Designing a minibinder against a RusA family endodeoxyribonuclease

The target was a RusA family crossover junction endodeoxyribonuclease from an uncultured Desulfovibrio species. The site was a largely helical surface bordered by loops and a short stretch of strand.

Target sequence: MSSCPGLTCPRAMDGDLCCVSCPANPDKDAYPPLILELPFPPSVNHYWRAVRVGNATRTLISAPGRAFRQEVAQRVMAERKALGIDSGVAVAVMLHAPDNRRRDLDNFGGKALLDALTHAGVWRDDSQVRRLSMQWGETLRGGKTVVTIRRIG

Starting binder, 93 residues: MVKKIEDRLKELLGDEYEEFKNRIVINIPSEDDASIRAWNDNGDGLQLSVDGDIVFLLIGIDGELSKMKMKVSDFSDSMIDKTARTIAEILRQ

All structures and binding outcomes here were computed, and none was measured. Each design was compared with the template, meaning the best design up to that point. Changes always refer to the binder.

The first design changed lysine 21 to tyrosine in the second helix and leucine 58 to phenylalanine in the fourth strand. The starting binder had no reliable placement on the target, so neither original residue had known partners. The pair was predicted to diminish binding, and the added aromatic rings left the placement uncertain.

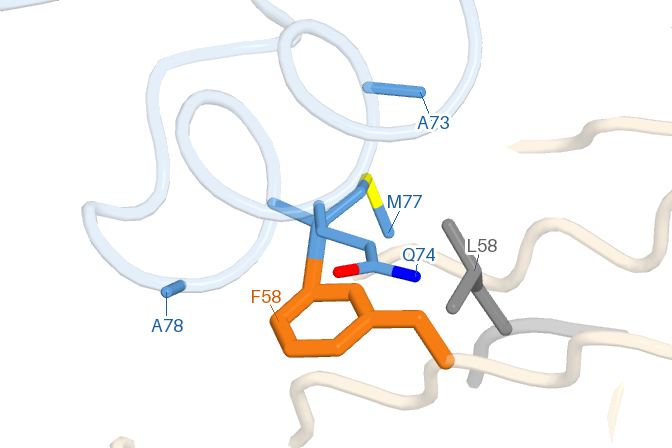
Leucine 58 to phenylalanine near target Ala73, Gln74, Met77 and Ala78, with the old side chain gray, the new one orange and the target blue. The close-ups each come from a single predicted structure, whose polar contacts are dashed; the description keeps to bonds found in a majority of the models.

Next came asparagine 42 to tyrosine in a loop and leucine 65 to methionine in the fifth strand, both without established contacts. Predicted binding diminished, and no dependable complex emerged to explain why.

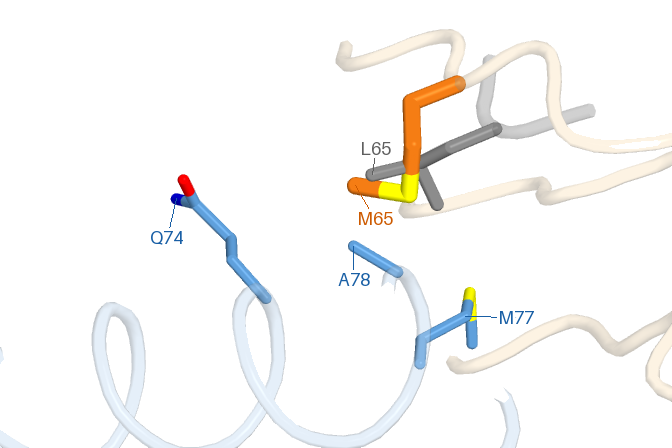
Leucine 65 to methionine near target Gln74, Met77 and Ala78.

Arginine 37 to valine and glycine 45 to aspartate altered the second and third strands, again at residues with no known partners. These changes were predicted to diminish binding. They made the sheet more negative, but the pose was too uncertain to blame the charge.

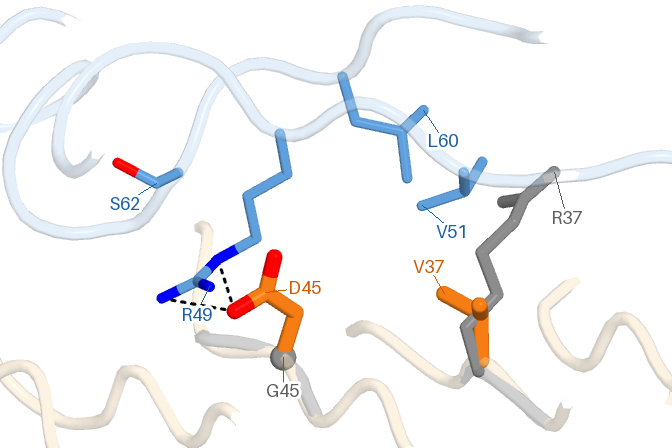
Arginine 37 to valine and glycine 45 to aspartate near target Arg49, Val51, Leu60 and Ser62, with the old binder laid onto the new pose.

Another design returned to two unplaced residues, changing lysine 21 to histidine and leucine 58 to tryptophan. Modelled binding diminished and the pose stayed unresolved. Neither pairing with a larger ring at position 58 had helped, though position 21 changed both times.

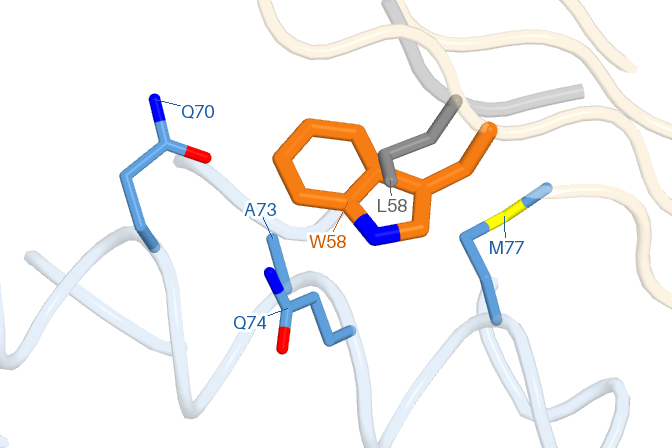
Leucine 58 to tryptophan near target Gln70, Ala73, Gln74 and Met77.

Aspartate 51 to leucine and phenylalanine 56 to histidine altered neighboring strands, where contacts were likewise unknown. The prediction was for diminished binding. One position became greasier and the other more polar, with no credible interface resulting.

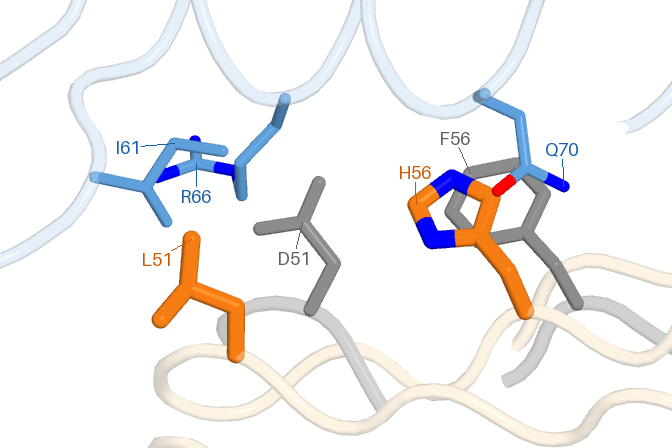
Aspartate 51 to leucine and phenylalanine 56 to histidine near target Ile61, Arg66 and Gln70.

Serine 49 to arginine in the third strand was paired with aspartate 62 to tyrosine in a loop, neither having an assigned partner. This bulkier, more positive design was predicted to diminish binding and still lacked a settled position.

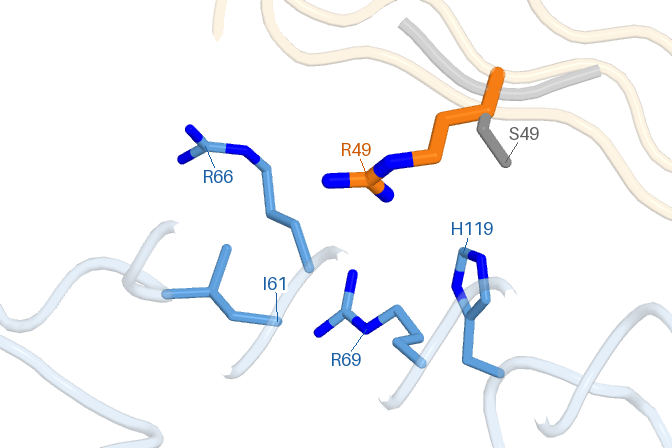
Serine 49 to arginine near target Ile61, Arg66, Arg69 and His119.

Tryptophan 39 to alanine and isoleucine 59 to proline replaced strand residues whose contacts were undetermined. Computed binding diminished, again without a trustworthy pose. Proline lacks the backbone hydrogen used in strand pairing, so it may have disturbed the sheet.

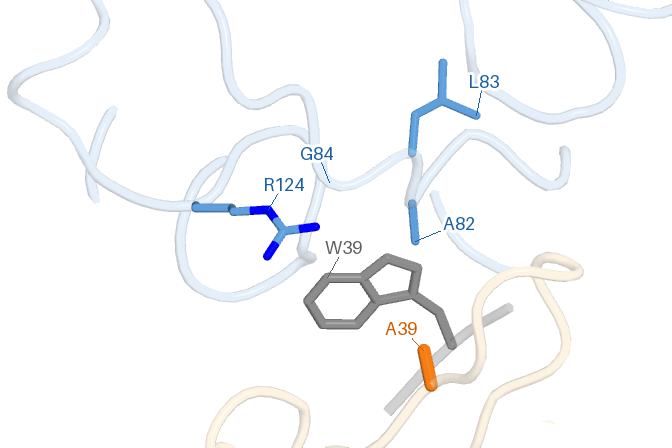
Tryptophan 39 to alanine near target Ala82, Leu83, Gly84 and Arg124.

The next changes were asparagine 42 to leucine and aspartate 51 to arginine, both at positions without defined contacts. Together they were predicted to diminish binding. The unresolved complex could not show whether the charge reversal mattered.

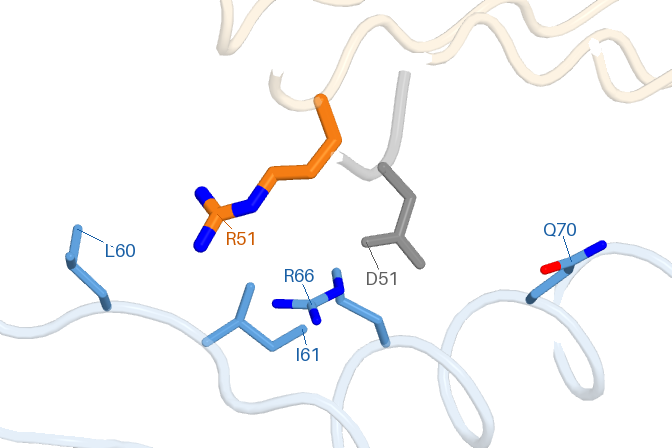
Aspartate 51 to arginine near target Leu60, Ile61, Arg66 and Gln70.

Tryptophan 39 to phenylalanine came with leucine 65 to proline, and neither old residue had a known partner. Binding was expected to diminish, and docking remained ambiguous. A proline within a strand was again a possible cause.

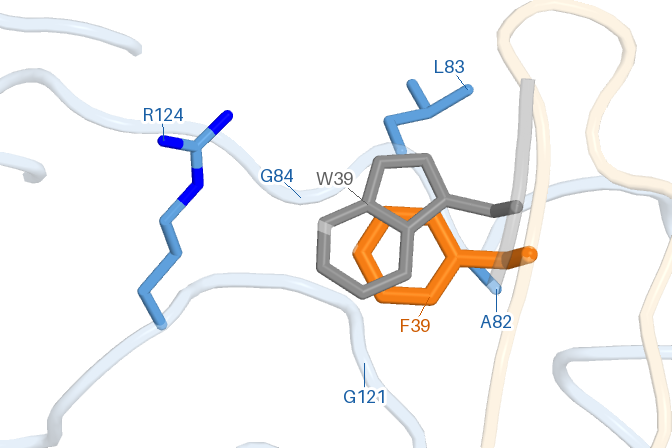
Tryptophan 39 to phenylalanine near target Ala82, Leu83, Gly84, Gly121 and Arg124.

Glutamine 47 to tyrosine and lysine 69 to glutamate altered the third and fifth strands, where no contacts had been established. The pair was predicted to boost binding greatly and became the template. The binder now had a well-defined pose, with its Tyr47 against target Ala73, His119 and Ala120 and its Glu69 hydrogen bonded to target Gln70. The small alanines probably left room for a broad ring, while glutamate could accept a bond from the glutamine amide. Neither change was tested alone.

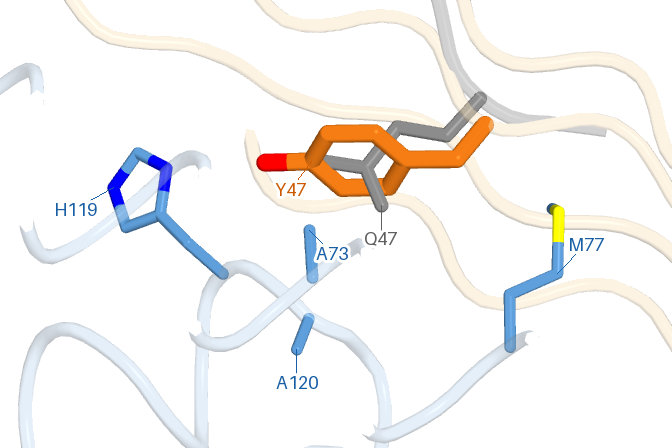
Glutamine 47 to tyrosine near target Ala73, Met77, His119 and Ala120.

On this template, a design changed valine 25 to alanine and arginine 37 to phenylalanine. The valine, in the first strand, had rested on target Gly121 and Arg124. The arginine had lain against target Met77 and Leu83 and hydrogen bonded to the backbone of Ala73 and Ala120. Predicted binding diminished sharply. Binder Ala25 only grazed target Gly121, and Phe37 met target Met77, Ala82 and Ala120 but could not supply arginine's bonds. Binder Trp39 gained a bond to the target backbone at Ala82, while bonds to target Arg124 and His119 disappeared. Lost polar anchoring and thinner packing probably both contributed.

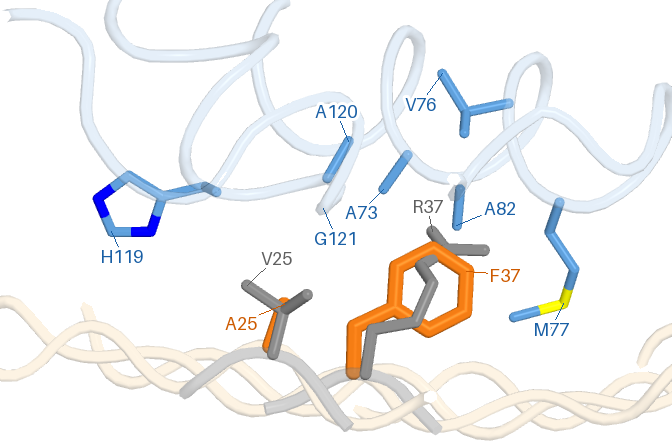
Arginine 37 to phenylalanine and valine 25 to alanine near target Ala73, Met77, Ala82, Ala120 and Gly121.

Leucine 46 to glutamine was combined with phenylalanine 56 to valine. The leucine had brushed target Met77, and the phenylalanine had covered target Gln70 and Gln74. A large loss of binding was predicted. Binder Gln46 still brushed the methionine, but Val56 reached only target Gln70. Binder Asp51 also lost target Ile61, and Glu69 lost its bond to target Gln70. The ring had likely provided a flat surface for the glutamines that valine was too short to replace.

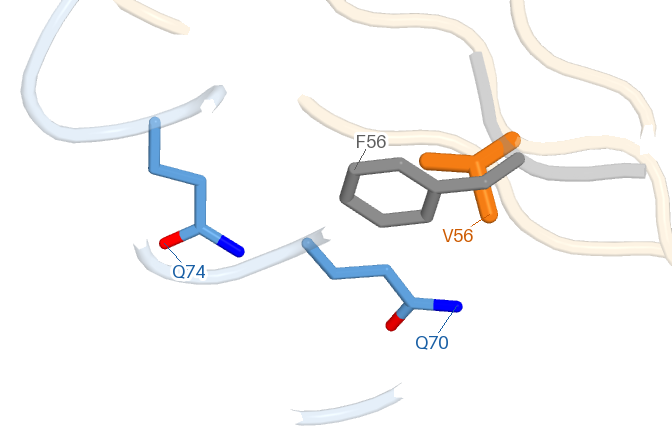
Phenylalanine 56 to valine near target Gln70 and Gln74.

Asparagine 22 to serine and glycine 60 to leucine followed. The asparagine, in the second helix, had bonded through its backbone to target Arg124, and the glycine, in the fourth strand, had just reached target Met77. Predicted binding was essentially unchanged, so the template stayed. Serine kept the bond, as suits a backbone interaction. Binder Leu60 settled against target Met77 and Arg80 while Leu65 lost Met77, suggesting that one contact had merely replaced another.

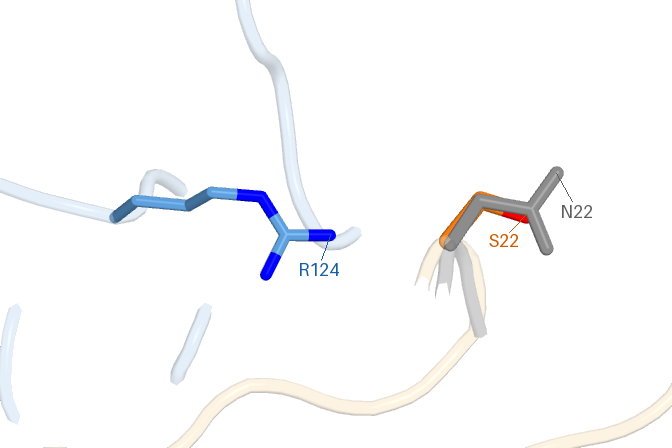
Asparagine 22 to serine near target Arg124.

Another design changed valine 25 to leucine and glutamate 69 to threonine. The valine had sat against target Gly121 and Arg124, and the glutamate had bonded to target Gln70. This was predicted to diminish binding. Leucine kept valine's partners, but threonine, probably too short, made no lasting contact. Binder Asp33 and Ser35 also lost their bonds to target His119, so the cost could not be assigned to position 69 alone.

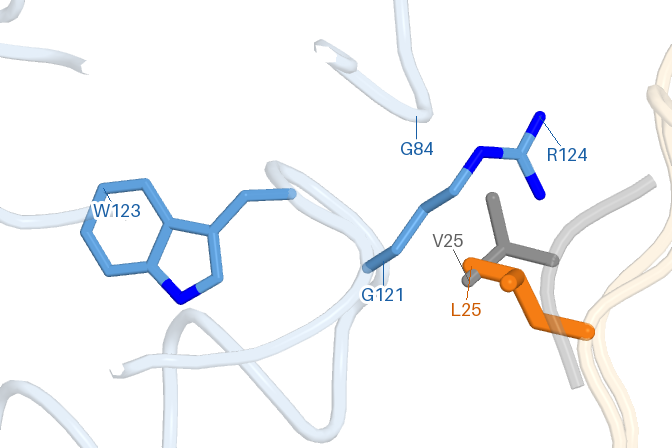
Valine 25 to leucine near target Gly84, Gly121, Trp123 and Arg124.

Aspartate 41 to phenylalanine altered a loop residue with no steady partner, while isoleucine 54 to lysine replaced a fourth-strand residue resting on target Arg66. Modelled binding diminished greatly, and the binder shifted. Its Phe41 only skimmed target Leu83, and Lys54 held no contact. Binder Arg37 gained backbone partners in target Thr118 and His119, but the first strand lost its hold on target Gly121 and Arg124. Lysine may have been repelled by the arginine that isoleucine had lain against.

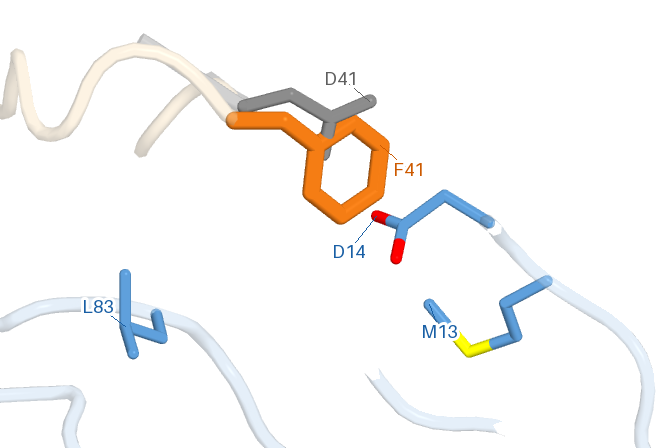
Aspartate 41 to phenylalanine near target Met13, Asp14 and Leu83, with the old binder laid onto the new pose.

Tryptophan 39 to methionine was tried with asparagine 42 to methionine. The tryptophan had leaned on target Leu83 and Gly84, and the asparagine's backbone had bonded to target Arg80. The changes were predicted to diminish binding severely, and the pose became unreliable. Replacing asparagine may have altered the loop's shape, but no contacts were available to separate the two effects.

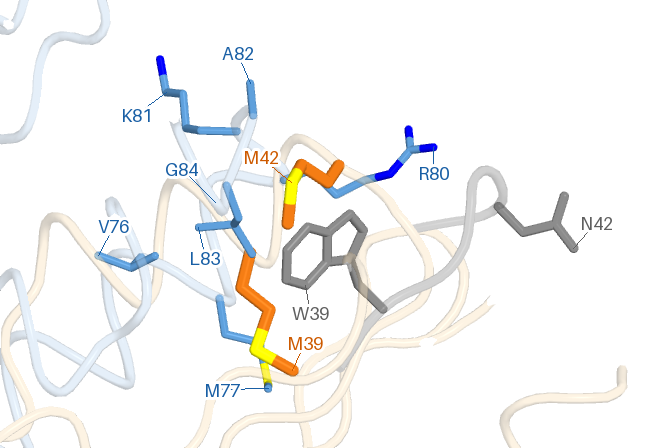
Tryptophan 39 to methionine and asparagine 42 to methionine near target Met77, Arg80, Leu83 and Gly84, with the variant laid onto the earlier design's pose.

In the third strand, a design changed leucine 46 to lysine and tyrosine 47 to alanine. The leucine had lightly met target Met77, and the tyrosine had covered target Ala73, His119 and Ala120. Computed binding diminished steeply. Both new residues only grazed target Met77, although binder Leu65 gained contact with target Gln74. Removing the ring was the likeliest cause, though lysine could also have unsettled the fold.

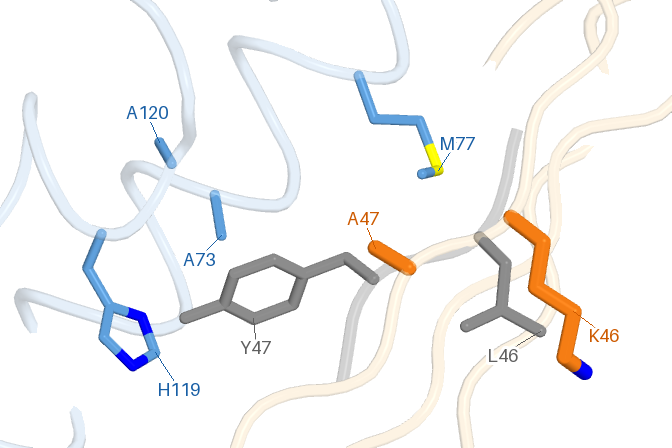
Tyrosine 47 to alanine and leucine 46 to lysine near target Ala73, Met77, His119 and Ala120.

Tryptophan 39 to leucine was paired with leucine 65 to methionine. The tryptophan had contacted target Leu83 and Gly84, and the leucine target Met77. This design was predicted to boost binding and became the template. Binder Leu39 nestled against target Met77, Arg80, Lys81 and Ala82, while Met65 reached target Met77 and Ala78. Binder Tyr47 added contact with target Met77 and a bond to the backbone of His119. Binder Arg37 exchanged its backbone partner Ala120 for Lys81 on the target, and Asn22 lost its bond to target Arg124. The compact, branched leucine may have allowed closer seating around Met77. Methionine 65 had appeared earlier in an unsuccessful pair, so its value may depend on context.

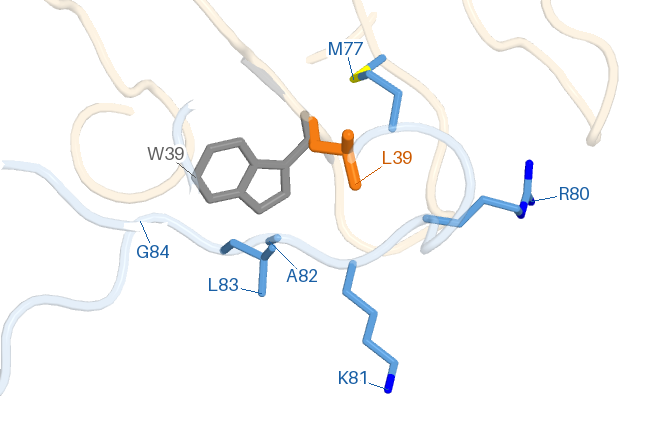
Tryptophan 39 to leucine near target Met77, Arg80, Lys81, Ala82, Leu83 and Gly84.

That design was the best overall, predicted to bind far better than the start. It carried Leu39, Tyr47, Met65 and Glu69.

Final binder: MVKKIEDRLKELLGDEYEEFKNRIVINIPSEDDASIRALNDNGDGLYLSVDGDIVFLLIGIDGEMSKMEMKVSDFSDSMIDKTARTIAEILRQ

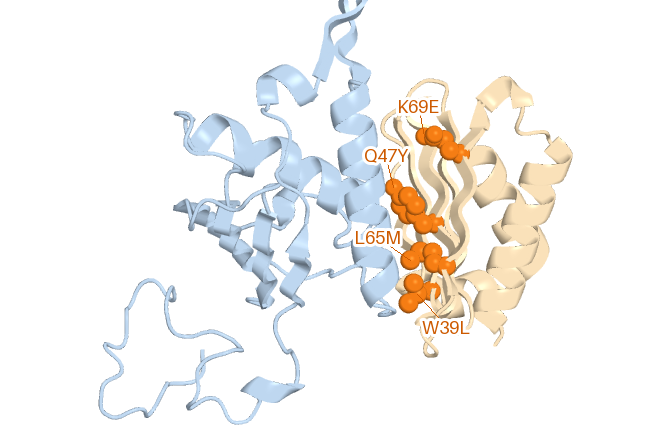
The whole final complex, with the target pale blue, the binder pale orange and side chains that differ from the start as orange spheres.

The predictions favored a binder sheet with a hydrophobic center around target Met77, formed by binder Leu39, Tyr47, Leu58 and Met65. They favored aromatic rings at binder position 47, over target Ala73 and Ala120, and at 56, over target Gln70 and Gln74. Nonpolar binder Val25 and Ile54 suited the surfaces at target Arg124 and Arg66.

Around that center, the models favored polar anchors. Binder Arg37 and Ser35 bonded to the target backbone, while Lys67 and Glu69 engaged target Gln74 and Gln70. Acidic binder Asp32 paired with target Arg58, and Asp33 and Asp51 with target Arg69, though not all these anchors were probed. With the caution that every change came in a pair, the predictions argued against shrinking binder positions 47, 56 or 69, replacing Arg37 with a nonpolar residue, putting positive charge at 51 or 54, placing bulky hydrophobic residues at 42, and introducing proline into the strands.